# Designing a minibinder against a Fic protein

The target is Fic (filamentation induced by cAMP) from Actinomycetes, and the sequence used here may represent just one domain of the protein. Its binding site is mostly helical, with an adjoining loop, and mixes hydrophobic side chains with charged ones.

Target sequence: MLKPHDDTRPWIKFCLRAHHIQAQQAKRRVDLLGRAWIALAEAVTGAGLEERTAFALLPAFWGSRVRRTIYQQDAELSEQQAIRDIRDLCRLGRLTPQGQARGRHYTAGPAMQPILEKIKSSMKPFEDPYRGRGV

The starting binder is a helical protein of 78 residues: DEPRETYEELKPIGQATLKQPTISEEEYEFAKKAYLALKIIASVAEDDEDRKEYYELKDVYKKIIEAKENGEDISKLN

This is the structural model for those sequences.
């Protein structure tokens, strides 16, 4: 008579393998994000700015809008600290002011171009499959 | 949406890992990277509710990190 419990062990290993595959996909995503942050952090500290200002550049790297109030909340900064950080990034050409009043935000400035090119060449799997914003 | 997809991939992993009786070194190292990744996607979130969800999952991974560090101490008492 067959031992059905021995025959079910491949299914158990397959379920564990499926979780392992999901973890590997998540690992690739988090590794790519970490590399982007490291590159931005090195760019800001190399310019004499606090490492935290790299978080202000992340939405610009994503092709999204940077908003001071979100940066201020995320970095747990005073209003004055966040204003200064944003002004410094704008002065260096890494952010560009857009819009007015309630619509005030920032996008990637021209000095971000070399940084974006370097990061994009190493991070293409994270980009939207429809297109990277730089396409 | 890449931030939403990242969140959806990390959520079941973090919830399952936190429930385990022990946390492996590999899981601990991954949790540190996931914590940073969740800070990143929260920073780019345009929707307040999405950002709140990303922060909540970030805290799950923070708990995993803390449990590994405390659990290592507890396991030495056995």
């Amino acid at each position: 008579m067959l031992k059905p419990h021995d025959d079910t062990r491949p299914w158990i290993k397959f379920c564990l393998r499926a979780h392992h595959i999901q973890a590997q996909q998540a690992k690739r995503r988090v590794d790519l994000l970490g590399r982007a942050w490291i590159a931005l952090a090195e760019a800001v500290t190399g310019a004499g700015l606090e490492e935290r200002t790299a978080f202000a550049l992340l939405p610009a790297f994503w092709g999204s809008r940077v908003r001071r109030t979100i940066y201020q909340q995320d970095a747990e900064l005073s209003e004055q600290q966040a204003i200064r950080d944003i002004r410094d990034l704008c002065r260096l050409g890494r952010l560009t002011p857009q819009g007015q009043a309630r619509g005030r935000h920032y996008t990637a400035g021209p000095a971000m171009q070399p940084i974006l090119e370097k990061i994009k060449s190493s991070m293409k799997p994270f980009e939207d499959p429809y297109r990277g914003r730089g396409v | 949406d890449e931030p939403r997809e990242t969140y959806e991939e990390l959520k079941p992993i973090g919830q399952a890992t936190l429930k385990q009786p022990t946390i492996s070194e590999e899981e601990y190292e991954f949790a540190k990277k996931a914590y940073l990744a969740l800070k990143i996607i929260a920073s780019v979130a345009e929707d307040d509710e999405d950002r709140k969800e990303y922060y909540e999952l970030k805290d799950v991974y923070k708990k995993i990190i803390e449990a590994k560090e405390n659990g290592e101490d507890i396991s030495k008492l056995n």

Every structure and binding outcome described here is computed, and none has been measured. Each step makes one substitution in the binder and compares it with the parent sequence, meaning the best design up to that point.

## Helix 2 and its flanking helices

Step 1 is A34V, in helix 2, where the alanine only grazes target V30. The substitution is predicted to weaken binding. Valine does pack against V30, and binder L10 gains contact with target A26, but binder K33 loses its own packing on V30. The branched side chain may be displacing a useful neighbor. A34 stays.

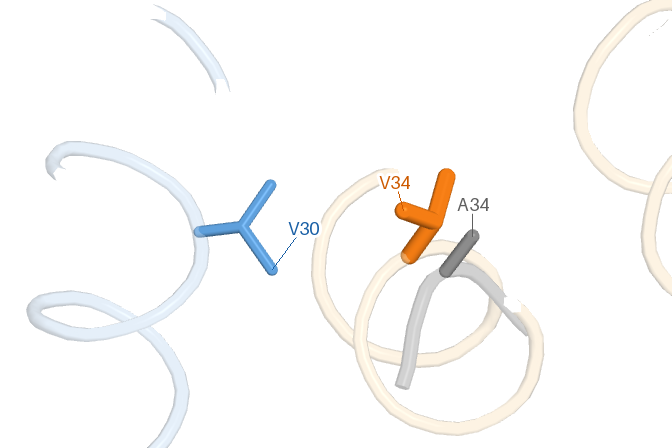
Close-up of A34V beside target V30, with the old side chain in gray, the new one in orange and target residues in blue. The close-ups each come from a single predicted structure, whose polar contacts are dashed; the discussion ignores those that don't recur across predictions.

Step 2, L36R, replaces a helix 2 leucine that rests on target W37. Predicted affinity is lower, so the leucine is kept. Arginine still lies against W37, while binder A37 loses contact with target L33. A long, charged side chain probably fits this aromatic surface less well than a compact hydrophobic one.

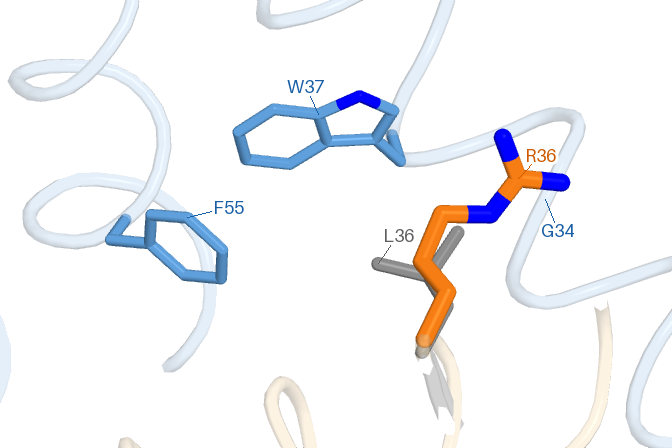
L36R with target G34, W37 and F55.

In helix 3, binder R51 packs against target I70, and step 3 makes R51L. This is expected to reduce affinity greatly and is not kept. Leucine misses I70 and only brushes target Q73, and binder A37 again loses target L33. Arginine's reach seems to matter: a more hydrophobic residue offers little if it cannot get to the hydrophobic partner.

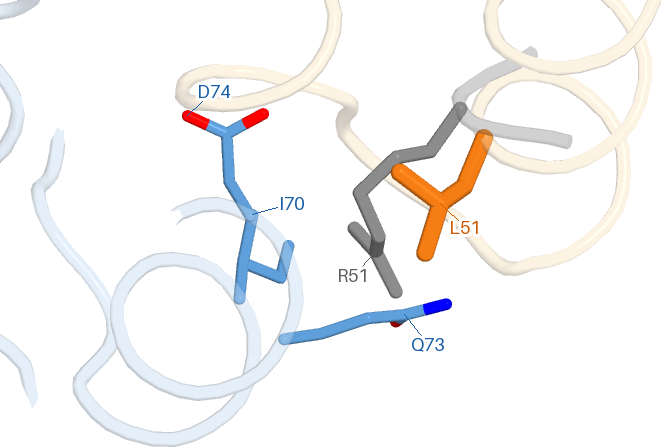
R51L with target I70, Q73 and D74.

Step 4 is E2N, at the start of helix 1, where the glutamate forms a salt bridge with target R29. Predicted affinity is essentially unchanged, and E2 remains. Asparagine hardly contacts R29, and binder R51 now sits near the like charge of target R67. The bridge may be dispensable because binder E5 and E9 also pair with R29.

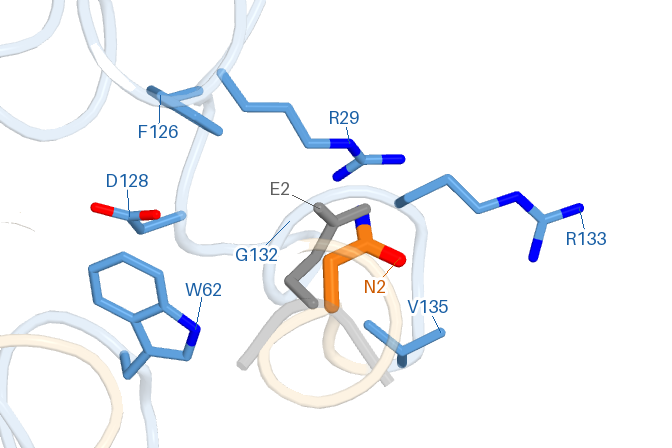
E2N with nearby target residues, including R29 and W62.

Step 5 returns to helix 2 with K33H. The lysine packs on target V30 and forms a salt bridge with target D31. The change is predicted to impair binding severely, and it is dropped. No reliable binding arrangement emerges, so there are no new contacts to interpret. Histidine is shorter and mostly uncharged at neutral pH, which plausibly makes it a poor partner for D31.

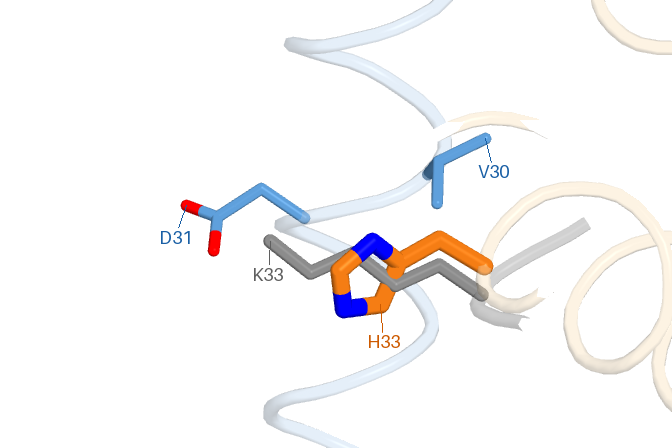
K33H with target V30 and D31.

## Facing target F55, L58 and P59

Step 6 is S43T, in helix 2. The serine makes only glancing contact with target F55, L58, P59, I70 and D74. The substitution is predicted to strengthen binding, and the variant becomes the parent sequence. Threonine packs against F55, L58 and P59. Its extra methyl group likely fills a small hydrophobic gap that serine leaves open.

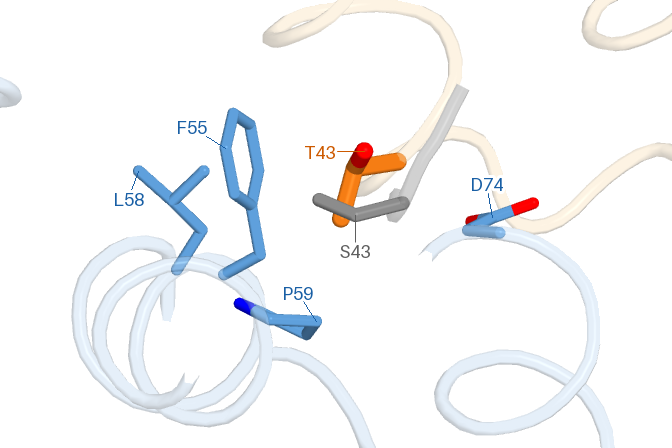
S43T with target F55, L58, P59 and D74.

Step 7, T43F, puts an aromatic ring in place of the threonine packed on target F55, L58 and P59. Predicted affinity is much lower, and T43 is retained. Phenylalanine keeps F55 but trades L58 and P59 for target A56, Y71 and D74, while binder Y55 loses its hydrogen bond to D74. The space apparently accommodates a methyl group, whereas a ring must point elsewhere and disturbs its neighbors.

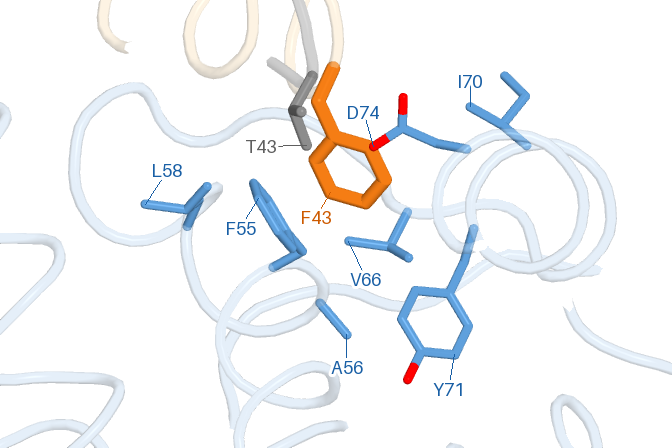
T43F among target residues including F55, A56, L58, Y71 and D74.

## Along the target helix from A26 to W37

Step 8 makes L36G, removing the side chain that lies on target W37. This is predicted to diminish binding sharply and is discarded. Glycine scarcely reaches target L33, G34 and W37, and the binder shifts. Binder T6 gains a hydrogen bond to target R29, but binder E5 and E9 lose packing there, E9 also leaves target Q25, and binder K33 approaches the positive target R35. Lost hydrophobic contact and glycine's poor helix-forming tendency may both contribute.

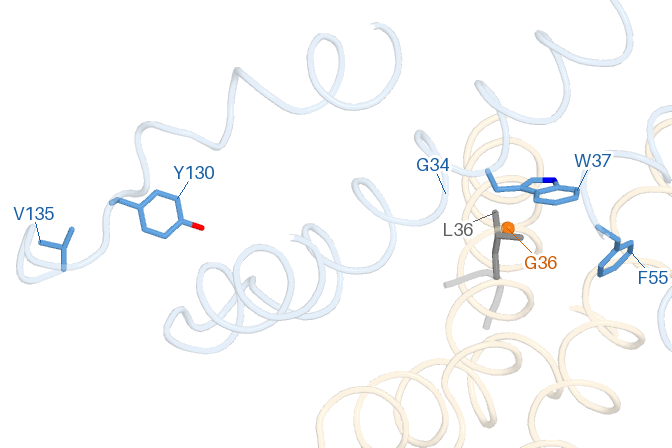
L36G with nearby target residues, including G34, W37 and F55.

Step 9 replaces the same leucine on target W37 with proline, L36P. A large reduction in affinity is expected, so L36 stays. The model cannot place this variant on the target with confidence. Proline lacks a backbone hydrogen-bond donor and probably distorts helix 2, which supplies much of the interface.

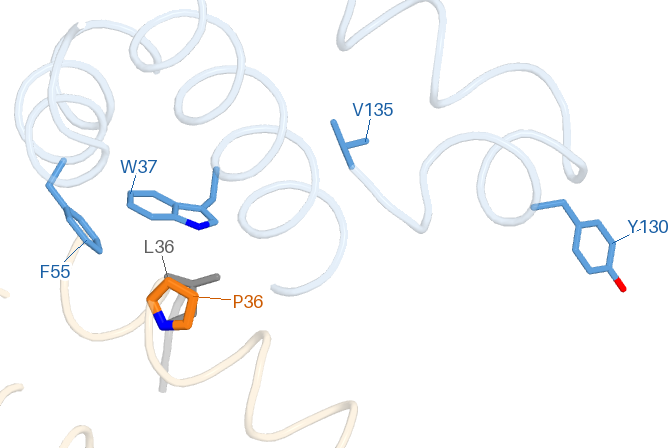
L36P with target W37, F55, Y130 and V135.

Step 10 is K33F, at the lysine that packs on target V30 in the current parent sequence. It is predicted to weaken binding greatly and is set aside. As with histidine, no dependable bound structure results. Phenylalanine could in principle pack on a valine, but a rigid, neutral ring seems ill suited to a position beside the negative target D31.

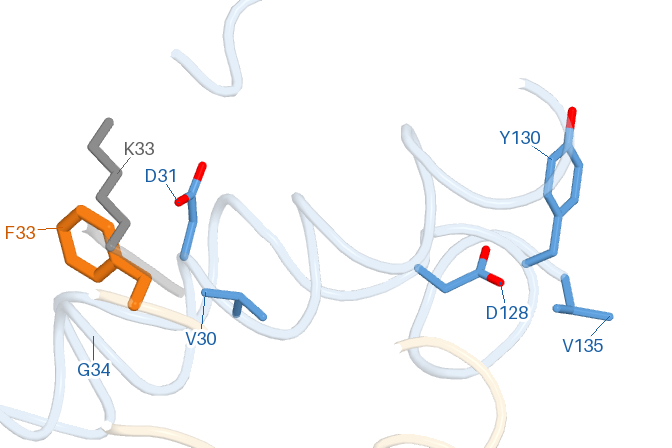
K33F with nearby target residues, including V30, D31 and G34.

In step 11, F30L changes a helix 2 phenylalanine that lies across target A26 and K27. Predicted affinity is lower, and F30 is kept. Leucine makes only faint contact with target K27 and V30. The larger ring is probably needed to reach the small alanine and cover the hydrocarbon part of the lysine.

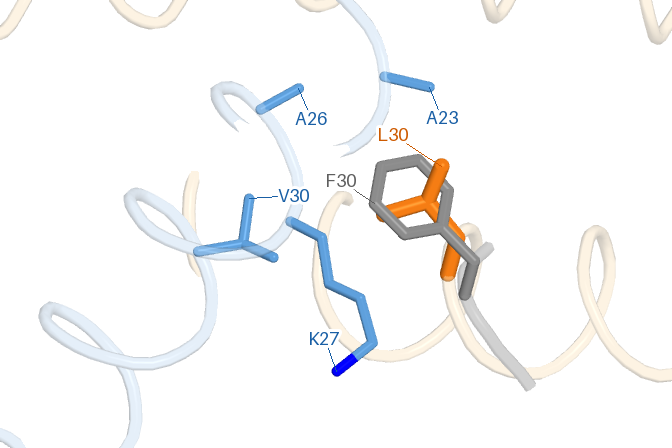
F30L with target A23, A26, K27 and V30.

## Helix 1 and the polar edges of the site

Step 12 is P3F, near the start of helix 1, where proline packs against target W62. The substitution is predicted to boost binding and joins T43 in the parent sequence. Phenylalanine also packs on W62. Elsewhere, binder I40 gains contact with W62, binder I41 with target L33 and binder T6 with target R29, while binder E5 loses its packing on R29. The ring may offer tryptophan a broader surface and help the neighboring side chains settle.

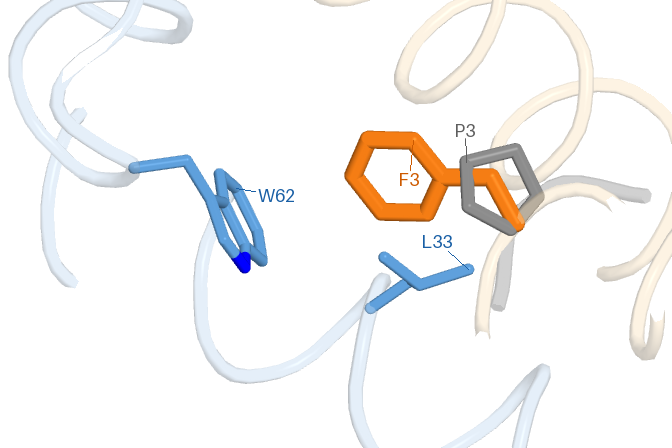
P3F with target L33 and W62.

Step 13 makes K33R at the lysine paired with target D31. Predicted affinity is about the same, so lysine stays. Arginine preserves the salt bridge while sitting near the positive target K27, and binder E5 regains packing on target R29. Taken with the histidine and phenylalanine variants, this suggests that position 33 needs a long, positive side chain.

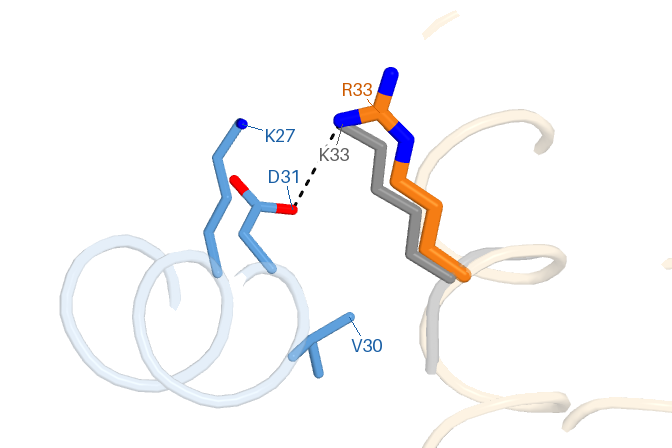
K33R with target K27, V30 and D31.

Step 14 is K39R, in helix 2. The lysine packs on target F55 and D74 and donates a hydrogen bond to the D74 backbone. The change is expected to enhance affinity, and it is carried forward with F3 and T43. Arginine keeps the packing and replaces the backbone hydrogen bond with a salt bridge to D74. Its longer side chain and broad charged tip likely meet the carboxylate more easily.

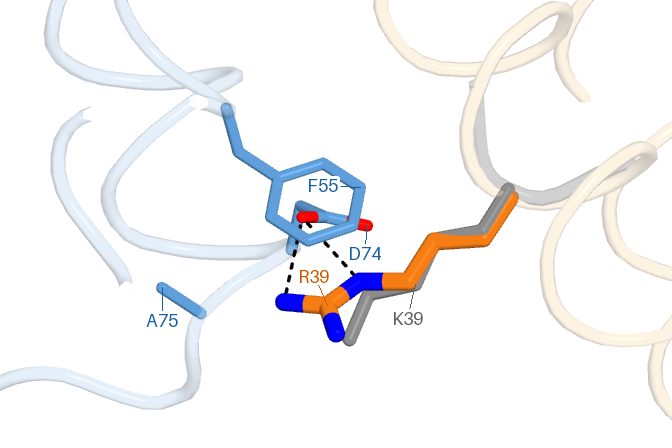
K39R with target F55, D74 and A75.

Step 15 makes F30L in the updated parent sequence, where the ring still covers target A26 and K27. Here predicted affinity is far lower, and F30 remains. Leucine merely skims target V30. Binder K33 gains packing on V30, but binder I40 loses target W37. Missing coverage of A26 and K27 is again the likely cause, although the contacts do not clearly explain why the penalty is larger.

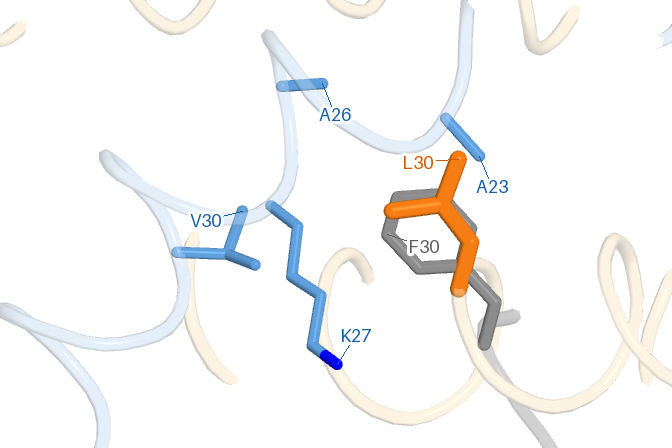
F30L in the updated parent sequence, with target A23, A26, K27 and V30.

Step 16, I13R, alters a helix 1 isoleucine packed on target H19 and A23. It is predicted to impair binding heavily and is not adopted. The binder takes up a different position, and arginine finds no consistent partner on the target. A long, charged residue probably cannot reproduce isoleucine's close hydrophobic fit.

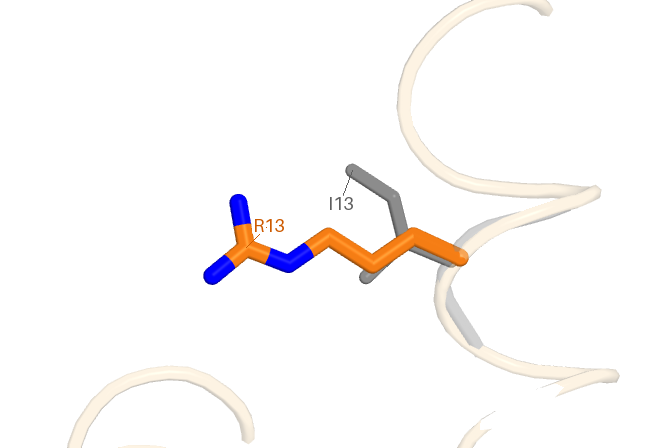
I13R, with the parent binder superimposed on the variant's pose and no target residue within drawing range.

Step 17 is E46Q, in the loop after helix 2, where glutamate hydrogen-bonds to the backbone of target R65. Predicted affinity hardly moves, and E46 is retained. Glutamine keeps that bond and adds packing on target S64. Either side chain can bond to a backbone, which may explain why the charge matters little.

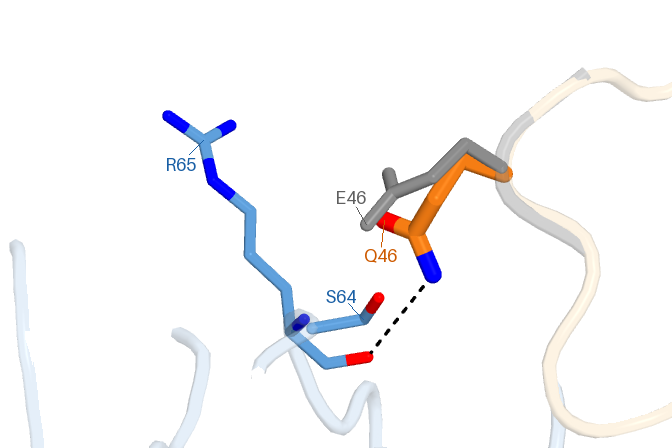
E46Q with target S64 and R65.

## The whole interface

The best design combines P3F, K39R and S43T: DEFRETYEELKPIGQATLKQPTISEEEYEFAKKAYLALRIIATVAEDDEDRKEYYELKDVYKKIIEAKENGEDISKLN

Its predicted affinity is much higher than that of the starting binder, and its interface is modelled with confidence.

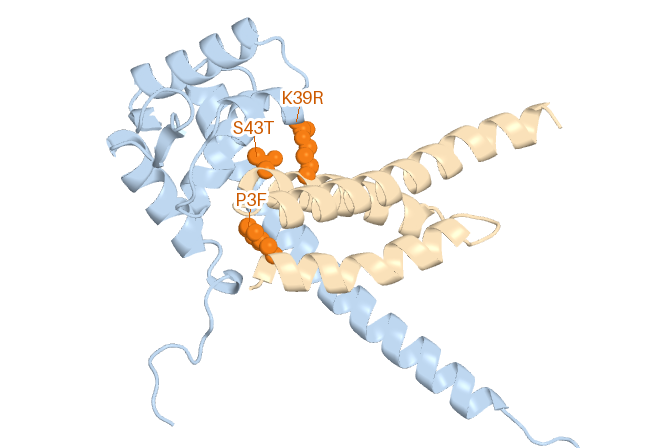
The final complex, with the target in pale blue, the binder in pale orange and the side chains that differ from the start as orange spheres.

The predictions favor a binder that covers the target's hydrophobic surface with closely fitted side chains. Binder L36 rests on target W37 and F55, and binder F3 meets target W62. Binder A37, I40, I41 and V44, which were not varied, together cover target V30, L33, W37, L58, P59 and W62. Toward the other end, an aromatic ring at binder position 30 suits target A26 and K27, and isoleucine at position 13 suits target H19 and A23. Small residues have their place too: threonine is favored at position 43, and alanine over valine at 34.

Around this core, the predictions favor long, positive side chains on the binder: lysine or arginine at 33 for target D31, arginine at 39 for target D74, and arginine at 51 to reach target I70. Binder Y55 also hydrogen-bonds to D74, and binder E5 and E9 pair with target R29, while the negative charges at binder positions 2 and 46 each appear optional. The changes to avoid are rings at 33 or 43, leucine at 30 or 51, arginine at 13 or 36, and glycine or proline at 36 in the middle of helix 2.